Side-chain requirements of a minibinder against a sigma factor 70 region 4 protein

This site asks a binder to cover a helical surface rich in leucine, alanine and valine while accommodating the arginines and glutamates beside it. Nonpolar side chains must fit closely enough to exclude water, and charged groups need either solvent or a partner. The target is an RNA polymerase sigma factor 70 region 4 type 2 domain-containing protein, and the design is a 93-residue minibinder.

Target sequence: MTEATDLAAKAGDADPRVGLRAVAALRRLLERLEAVQVRSARVHGWSWQEIAEELGVSKQAVHKKYGRR

Starting binder sequence: SSEEEDEELDARLLRELRENKERLRNHLRGIASSPDVSPSDLREVRRSASELIDVLARAVRRNRGRNPELRSAASSAAAVVAEGLEEVPRKLS

In silico complex, binder last:
């Protein structure tokens, strides 16, 4: 709620440094959604290959990013 | 002229922000109305959110702080992304 309102205001800020920080925060939110999906898939027994296909990325990329768990 | 080229670029960015925002909004609406969220639904939300964030980054880098339409569109796009990306994980839990 408050975070979303703040990011919206910052994205429209006249100073591009403020706006780019908001963009970075939005990308972190997207990464958190991906992490939730990967965690759920692993709990449900999915292989790294199945997760990679679902995410549209290489198995190497998924394993590198999430495989230490 | 270069002023005309800048105005055309601003119009293109506004159009892209609007189009990508509506695409993401449509996917989010589908998830909100569904009792079950499928893997493909999530892929489409992530893809459309990523595309909108990319357009947003281009709009911000252009540094059109004096263009209130572009600033408003950027703010609106960011709101859709932030609210949507917070709501989807809650529905999954």
């Amino acid at each position: 709620m408050t975070e979303a309102t703040d990011l919206a205001a910052k994205a429209g800020d006249a100073d591009p440094r403020v706006g780019l920080r908001a963009v970075a925060a939005l990308r972190r939110l997207l990464e958190r959604l991906e992490a939730v999906q990967v965690r759920s898939a692993r709990v449900h027994g999915w292989s790294w290959q199945e997760i990679a296909e679902e995410l549209g990325v290489s198995k190497q990329a998924v394993h590198k990013k999430y495989g230490r768990r | 002229s270069s002023e005309e080229e800048d105005e055309e670029l601003d119009a293109r960015l506004l159009r892209e922000l609007r189009e990508n925002k509506e695409r993401l909004r449509n996917h989010l609406r589908g998830i909100a109305s569904s009792p079950d969220v499928s893997p493909s639904d999530l892929r489409e939300v992530r893809r459309s959110a990523s595309e909108l964030i990319d357009v947003l980054a281009r709009a911000v880098r252009r540094n059109r702080g004096r263009n209130p339409e572009l600033r408003s569109a950027a703010s609106s796009a960011a709101a859709v992304v932030a609210e949507g990306l917070e709501e989807v994980p809650r529905k999954l839990s």

All structures are computed, and each effect on binding is judged in silico rather than measured.

The starting binder meets the target with helices 2 and 3. Its I53, L56, V60, V81 and L85 cover a nonpolar stretch from target P16 to L30, while its R43 and D54 form salt bridges with target E54 and R27, respectively. Each step applies script-chosen edits to the reference, the best binder so far, and edits carry forward only where stated.

Step 1. R to E at position 46 and P to D at position 89 are expected to make little difference. Binder R46 lies against target L30, L33 and E34 and hydrogen-bonds to Q37, whereas E46 reaches only L30. Binder D89 keeps the proline's contact with target L33. The arginine's wider reach appears dispensable in this pairing.

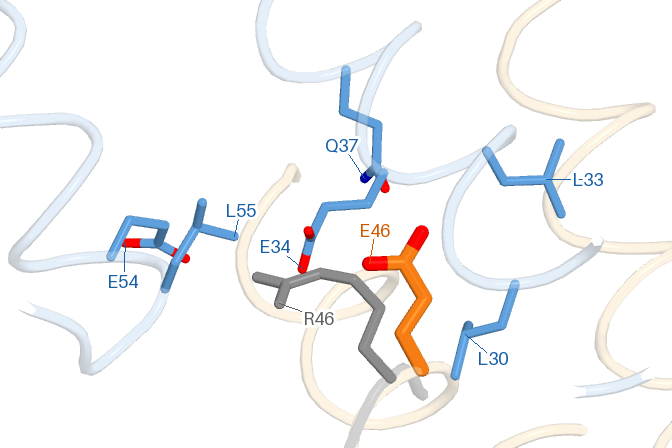
R to E at position 46 near target L30, L33, E34 and Q37, with the old side chain gray, the new one orange and target residues blue. Dashes in these pictures mark polar contacts in a single prediction; the description keeps to bonds found in a majority of the models.

Step 2. E to D at position 44 and L to V at position 92 are expected to help. Position 44 has no lasting target contact in either form, and position 92 only grazes target V36, so their own contacts do not explain the gain. Binder P39, L42 and R43 add packing against target A41, V36 and E54, respectively, perhaps through a small shift in seating. Both edits enter the reference.

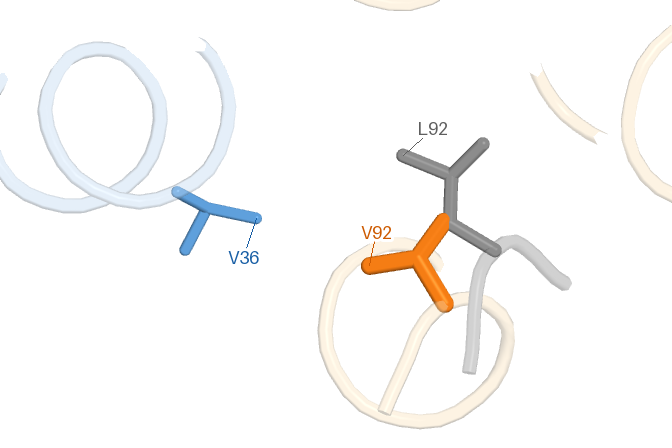
L to V at position 92 beside target V36.

Step 3. Together, I to W at position 53 and R to F at position 71 are expected to hurt greatly. In the reference, I53 sits among target L26, R27 and L30, and R71 hydrogen-bonds to the backbone of target G12. The variant cannot be placed reliably. Tryptophan may be too bulky, and a phenylalanine side chain cannot form that bond, but the effects are not separated.

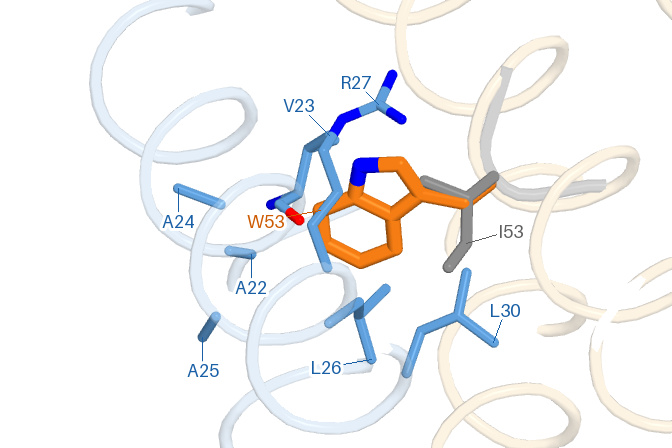
I to W at position 53, overlaid on the reference pose near target L26, R27 and L30.

Step 4. V to E at position 37 and E to V at position 83 are expected to hurt. Before and after, loop position 37 only brushes target S40 and H44, as position 83 does target A4. Binder L85 loses target L33, while V92 gains target V36. These contacts offer no clear cause.

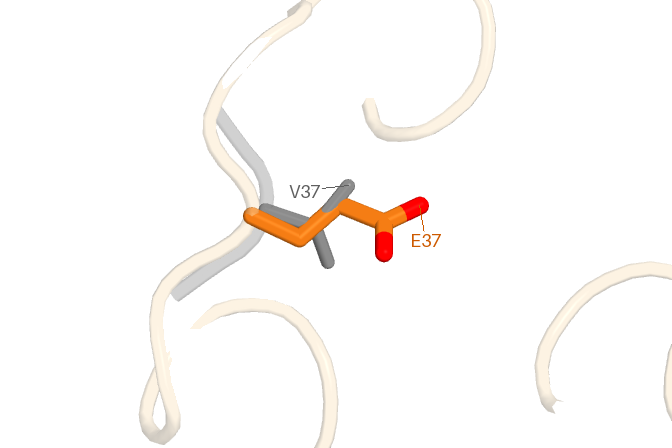
V to E at position 37, with no target residue near enough to draw.

Step 5. P to M at position 39, combined with V to K at position 81, is expected to hurt severely. Reference P39 rests against target A41 and W46, and V81 against target L26; the variant has no dependable pose. Burying a lysine charge beside leucine is a plausible cost, although losing the proline could also disturb helix 2.

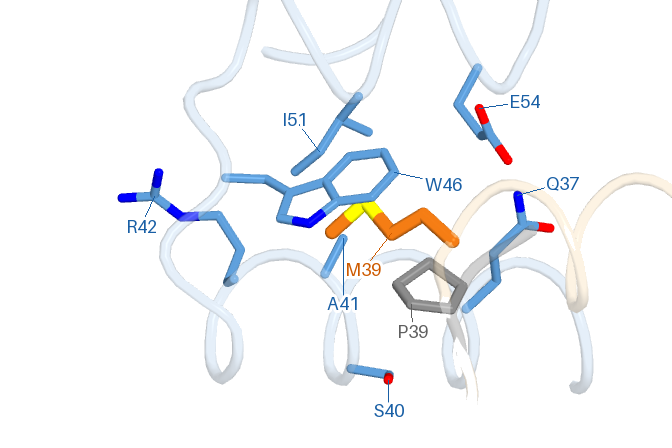
P to M at position 39, overlaid on the reference pose near target A41 and W46.

Step 6. I to T at position 53 and V to A at position 60 are expected to hurt greatly. Position 53 gives up target L26 and L30, keeping only R27, and position 60 gives up target P16 and G19, keeping only L20. The smaller side chains probably leave the nonpolar surface poorly covered, despite some new packing elsewhere.

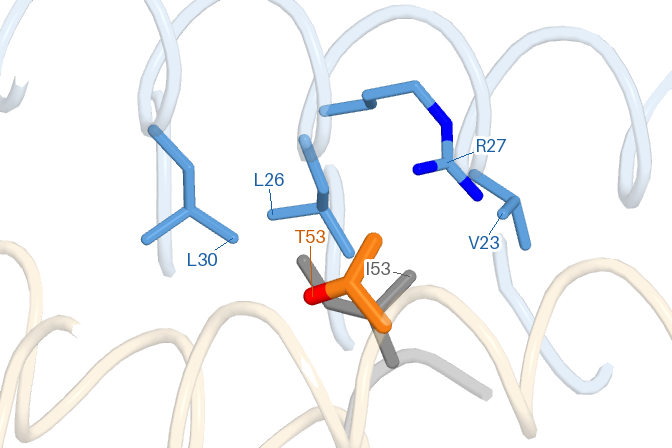
I to T at position 53 near target V23, L26, R27 and L30.

Step 7. With R to K at position 64 and R to A at position 71, predicted binding is about the same. Position 64 trades a glancing contact with target A14 for packing on P16. Binder A71 still touches target G12 but loses A14 and the backbone hydrogen bond. Binder S75 now bonds to that backbone at G12, which may compensate.

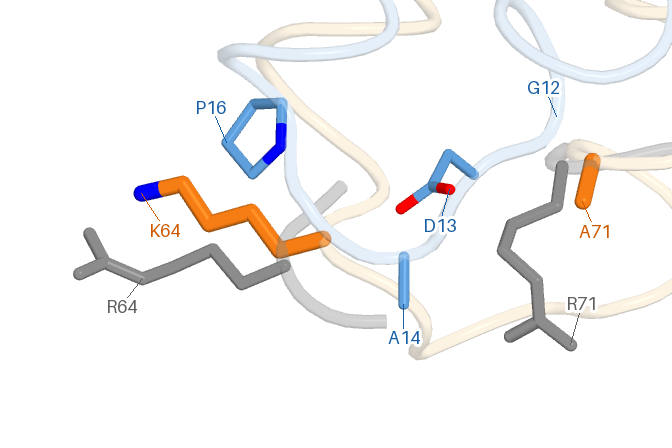
R to K at position 64 and R to A at position 71 near target G12, A14 and P16.

Step 8. R to Y at position 46 and A to I at position 82 are expected to hurt substantially. Binder Y46 retains the arginine's packing but loses its salt bridge to target E34 and hydrogen bond to Q37. Binder A82 touches only target A4, while I82 also reaches target L7, A8 and L26. Since step 1 tolerates losing the arginine, crowding at position 82 is plausible, though the tyrosine ring may also fit poorly.

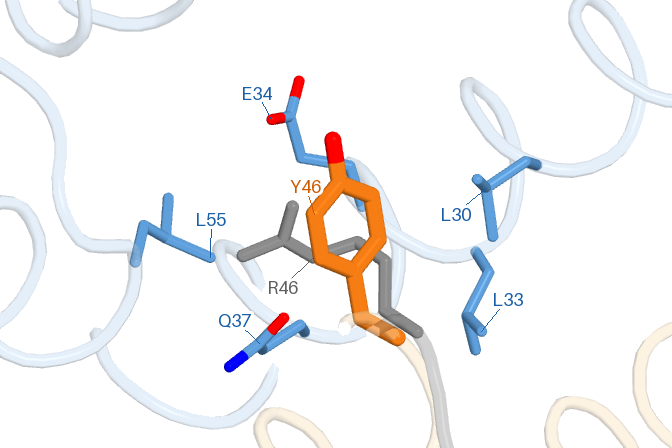
R to Y at position 46 near target L30, L33, E34 and Q37.

Step 9. The pairing of S to F at position 50 with S to W at position 75 is expected to hurt. Binder F50 spreads over target R27, L30 and E31, where serine hardly reaches L30. Binder W75 exchanges a hydrogen bond to the backbone of target A8 for packing on A9. Binder P39 and L42 lose contacts, suggesting that the added bulk shifts helix 2.

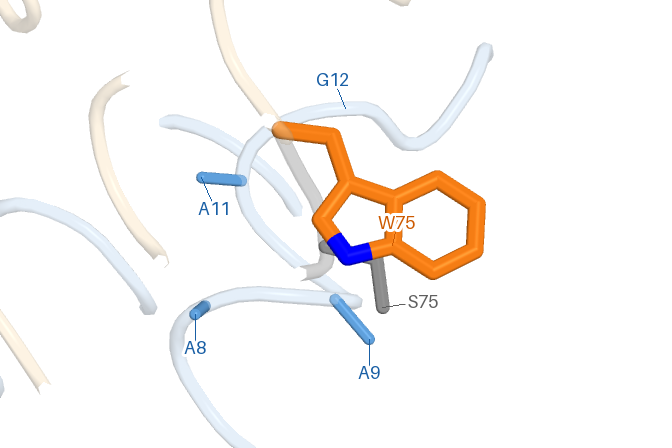
S to W at position 75 near target A8, A9 and G12.

Step 10. V to H at position 37 and A to M at position 82 are expected to hurt. Position 37 loses its faint contact with target S40 and H44. Position 82 moves from target A4 to L7, L26 and L29, while binder V45, A57 and R61 lose packing. As in step 8, a larger residue here may push helix 2 off parts of the target.

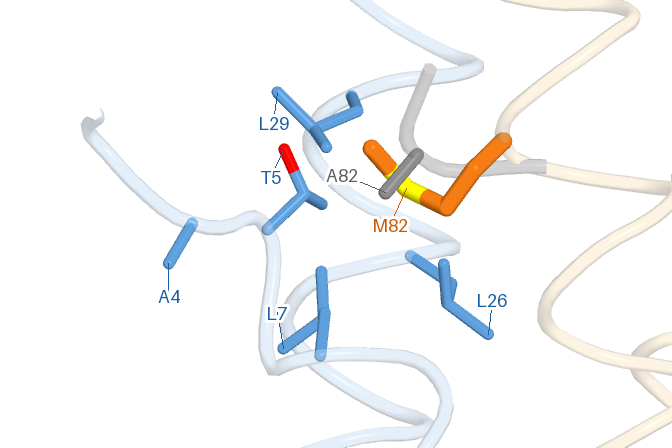
A to M at position 82 near target A4, L7, L26 and L29.

Step 11. A to Y at position 57 and R to Y at position 64 are expected to be neutral. Binder Y57 keeps target V23 and adds L20. Binder Y64 hydrogen-bonds to the backbone of target A11, where arginine only skims A14. These gains may be offset, since binder R61 loses target L20 and R71 loses its bond to target G12.

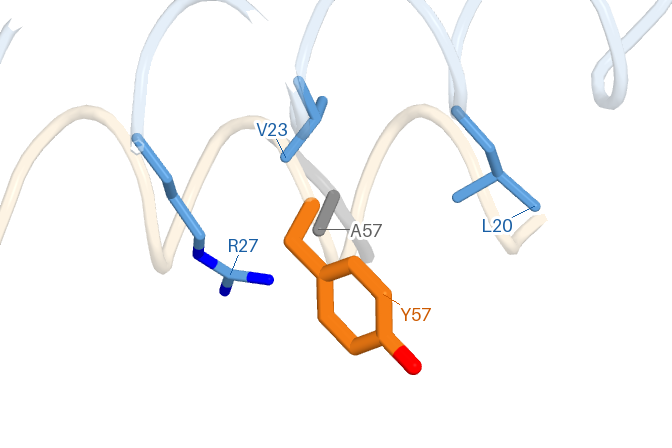
A to Y at position 57 near target L20, V23 and R27.

Step 12. V to I at position 37 and L to R at position 85 are expected to hurt severely. Reference V37 is peripheral, whereas L85 nestles against target L29, L30 and L33. No trustworthy complex emerges for the variant. A charge among these leucines is the likelier cause, although the loop edit cannot be excluded.

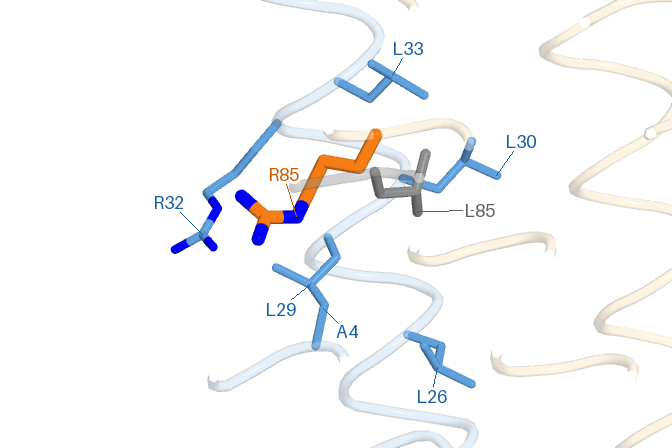
L to R at position 85 near target L29, L30 and L33.

Step 13. Made together, L to R at position 42 and E to S at position 86 are expected to hurt greatly. Reference L42 lies against target V36 and Q37, and E86 sits near the like charge of target E3. The variant's placement is uncertain. Serine should ease that repulsion, so suspicion falls mainly on replacing a packed leucine with a charged residue.

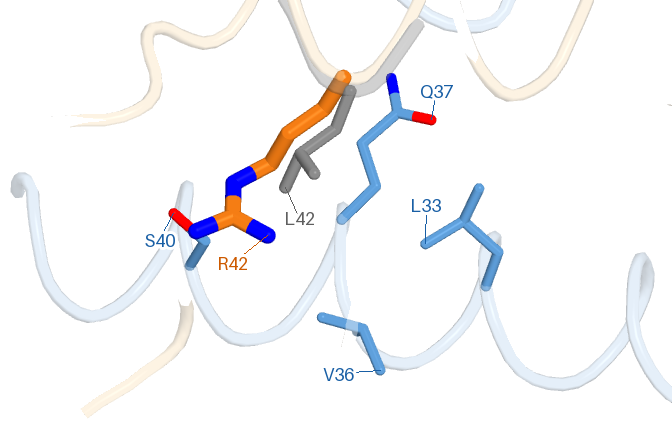
L to R at position 42, overlaid on the reference pose near target V36 and Q37.

Step 14. D to F at position 54 and A to G at position 82 are expected to hurt severely. The variant finds no convincing pose. Phenylalanine cannot replace the aspartate's salt bridge to target R27, and glycine removes the methyl group that meets target A4 while tending to weaken helices. Either change could account for the loss.

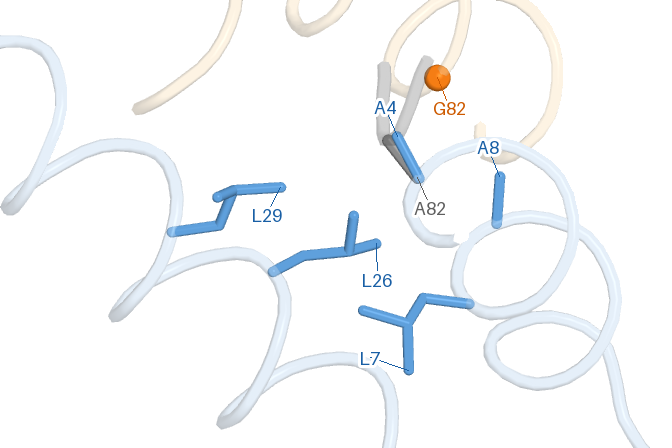
A to G at position 82 near target A4, L7 and A8.

Step 15. V to I at position 60 and S to T at position 75 leave expected binding essentially unchanged. Binder I60 retains target P16, G19 and L20 and adds A11. Binder T75 keeps the hydrogen bond to target A8, packs against it and also bonds to the backbone of G12. Both edits preserve the original chemistry, and the extra contacts bring no evident benefit.

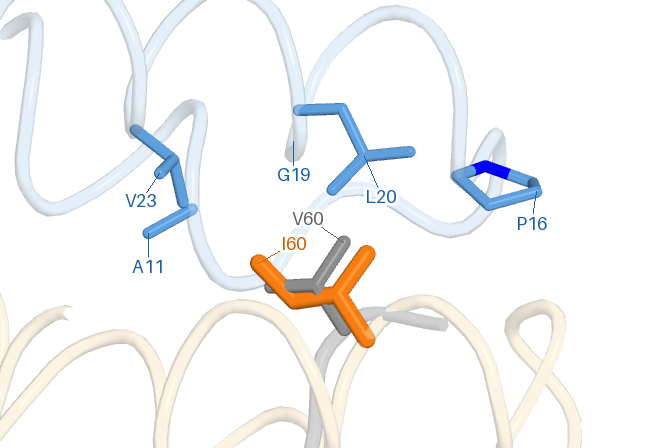
V to I at position 60 near target A11, P16, G19 and L20.

Step 16. L to I at position 56 and P to I at position 89 are expected to help. Position 56 eases away from target V23, only skimming it, A11 and L26. Position 89 moves from target V36 to R32 and L33. Binder E86 gains target L29 and the P39 backbone hydrogen-bonds to target Q37, though some helix 2 packing is lost. Removing proline may regularize helix 3. Both edits join the reference.

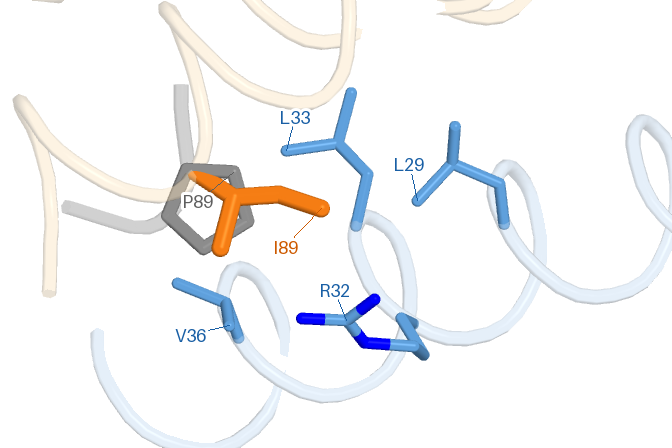
P to I at position 89 near target R32, L33 and V36.

Step 17. I to L at position 56 and E to A at position 86 are expected to have little effect. The restored leucine regains target V23. Alanine removes the like charge near target E3 but scarcely reaches L29, which binder I89 now covers. This hints that position 89 matters more than position 56 in step 16, although the present edits could cancel each other.

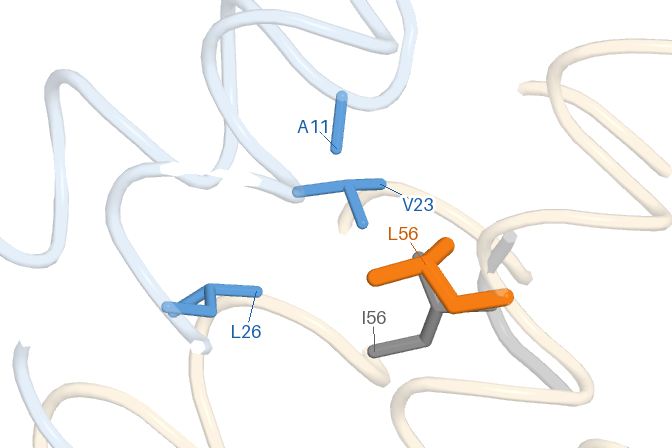
I to L at position 56 near target A11, V23 and L26.

Step 18. After A to S at position 57 and I to T at position 89, predicted binding holds steady. Position 57 keeps target V23, while position 89 gives up packing on target R32 and L33 for light contact with L33 and V36. Any benefit at position 89 therefore seems not to depend on isoleucine's packing.

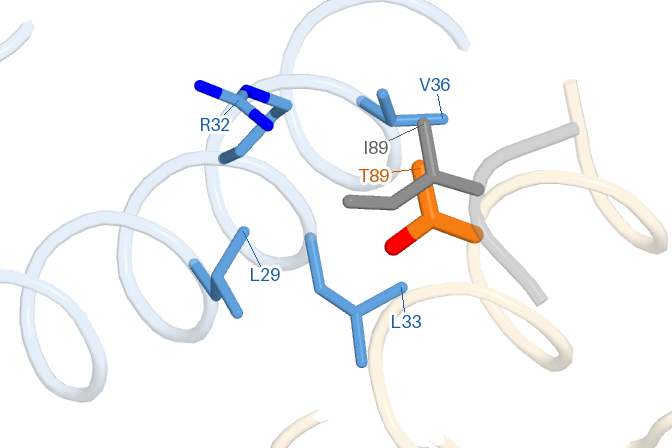
I to T at position 89 near target R32, L33 and V36.

Step 19. E to A at position 8 and R to Q at position 71 are expected neither to help nor to hurt. Position 8, in binder helix 1, makes no persistent target contact either way. Reference R71 touches target G12 and A14; glutamine loses A14 but keeps G12 and hydrogen-bonds to its backbone. As in step 7, arginine appears unnecessary here.

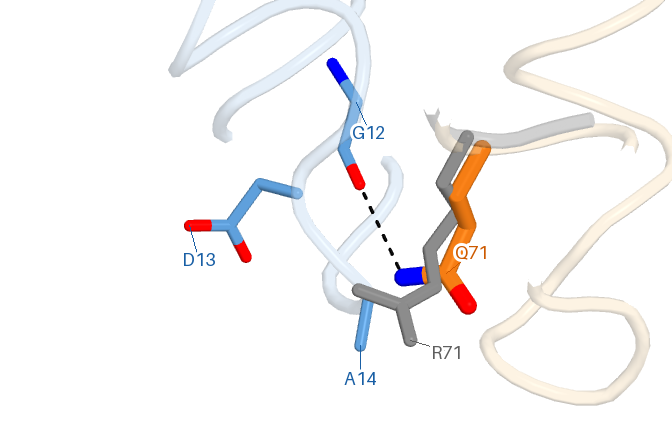
R to Q at position 71 near target G12, D13 and A14.

The best design overall is the reference from step 16, carrying E to D at position 44, L to I at position 56, P to I at position 89 and L to V at position 92. It is expected to bind better than the starting design, and its interface is predicted with confidence.

Final binder sequence: SSEEEDEELDARLLRELRENKERLRNHLRGIASSPDVSPSDLRDVRRSASELIDVIARAVRRNRGRNPELRSAASSAAAVVAEGLEEVIRKVS

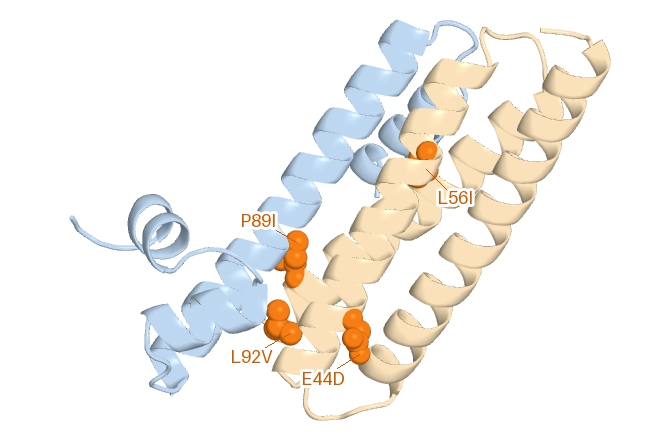
The final complex, with the target pale blue, the binder pale orange and side chains that differ from the start as orange spheres.

The predictions favor medium-sized aliphatic side chains along the target's nonpolar surface, although paired edits make each assignment an inference. On binder helix 2, I53 covers target L26, R27 and L30, valine or isoleucine at position 60 covers target P16, G19 and L20, and L42 meets target Q37. On helix 3, V81 meets target L26, L85 covers target L29 and L30, and alanine appears to suit position 82 opposite target A4. Around this core, the favored designs keep binder P39, the salt bridges from R43 and D54 to target E54 and R27, and a small hydroxyl residue at position 75 for the backbone of target A8. Isoleucine or threonine serves at position 89, and positions 57, 64 and 71 accept varied chemistry.

The predictions disfavor designs with positive charge at binder positions 42, 81 or 85, tryptophan or threonine at 53, alanine at 60, a larger or smaller residue at 82, or aromatic rings at 46, 50, 54 or 75. Every pair that replaces binder V37 also fares worse, without a clear reason in its contacts. Matching size and polarity to this surface appears to matter more than adding contacts.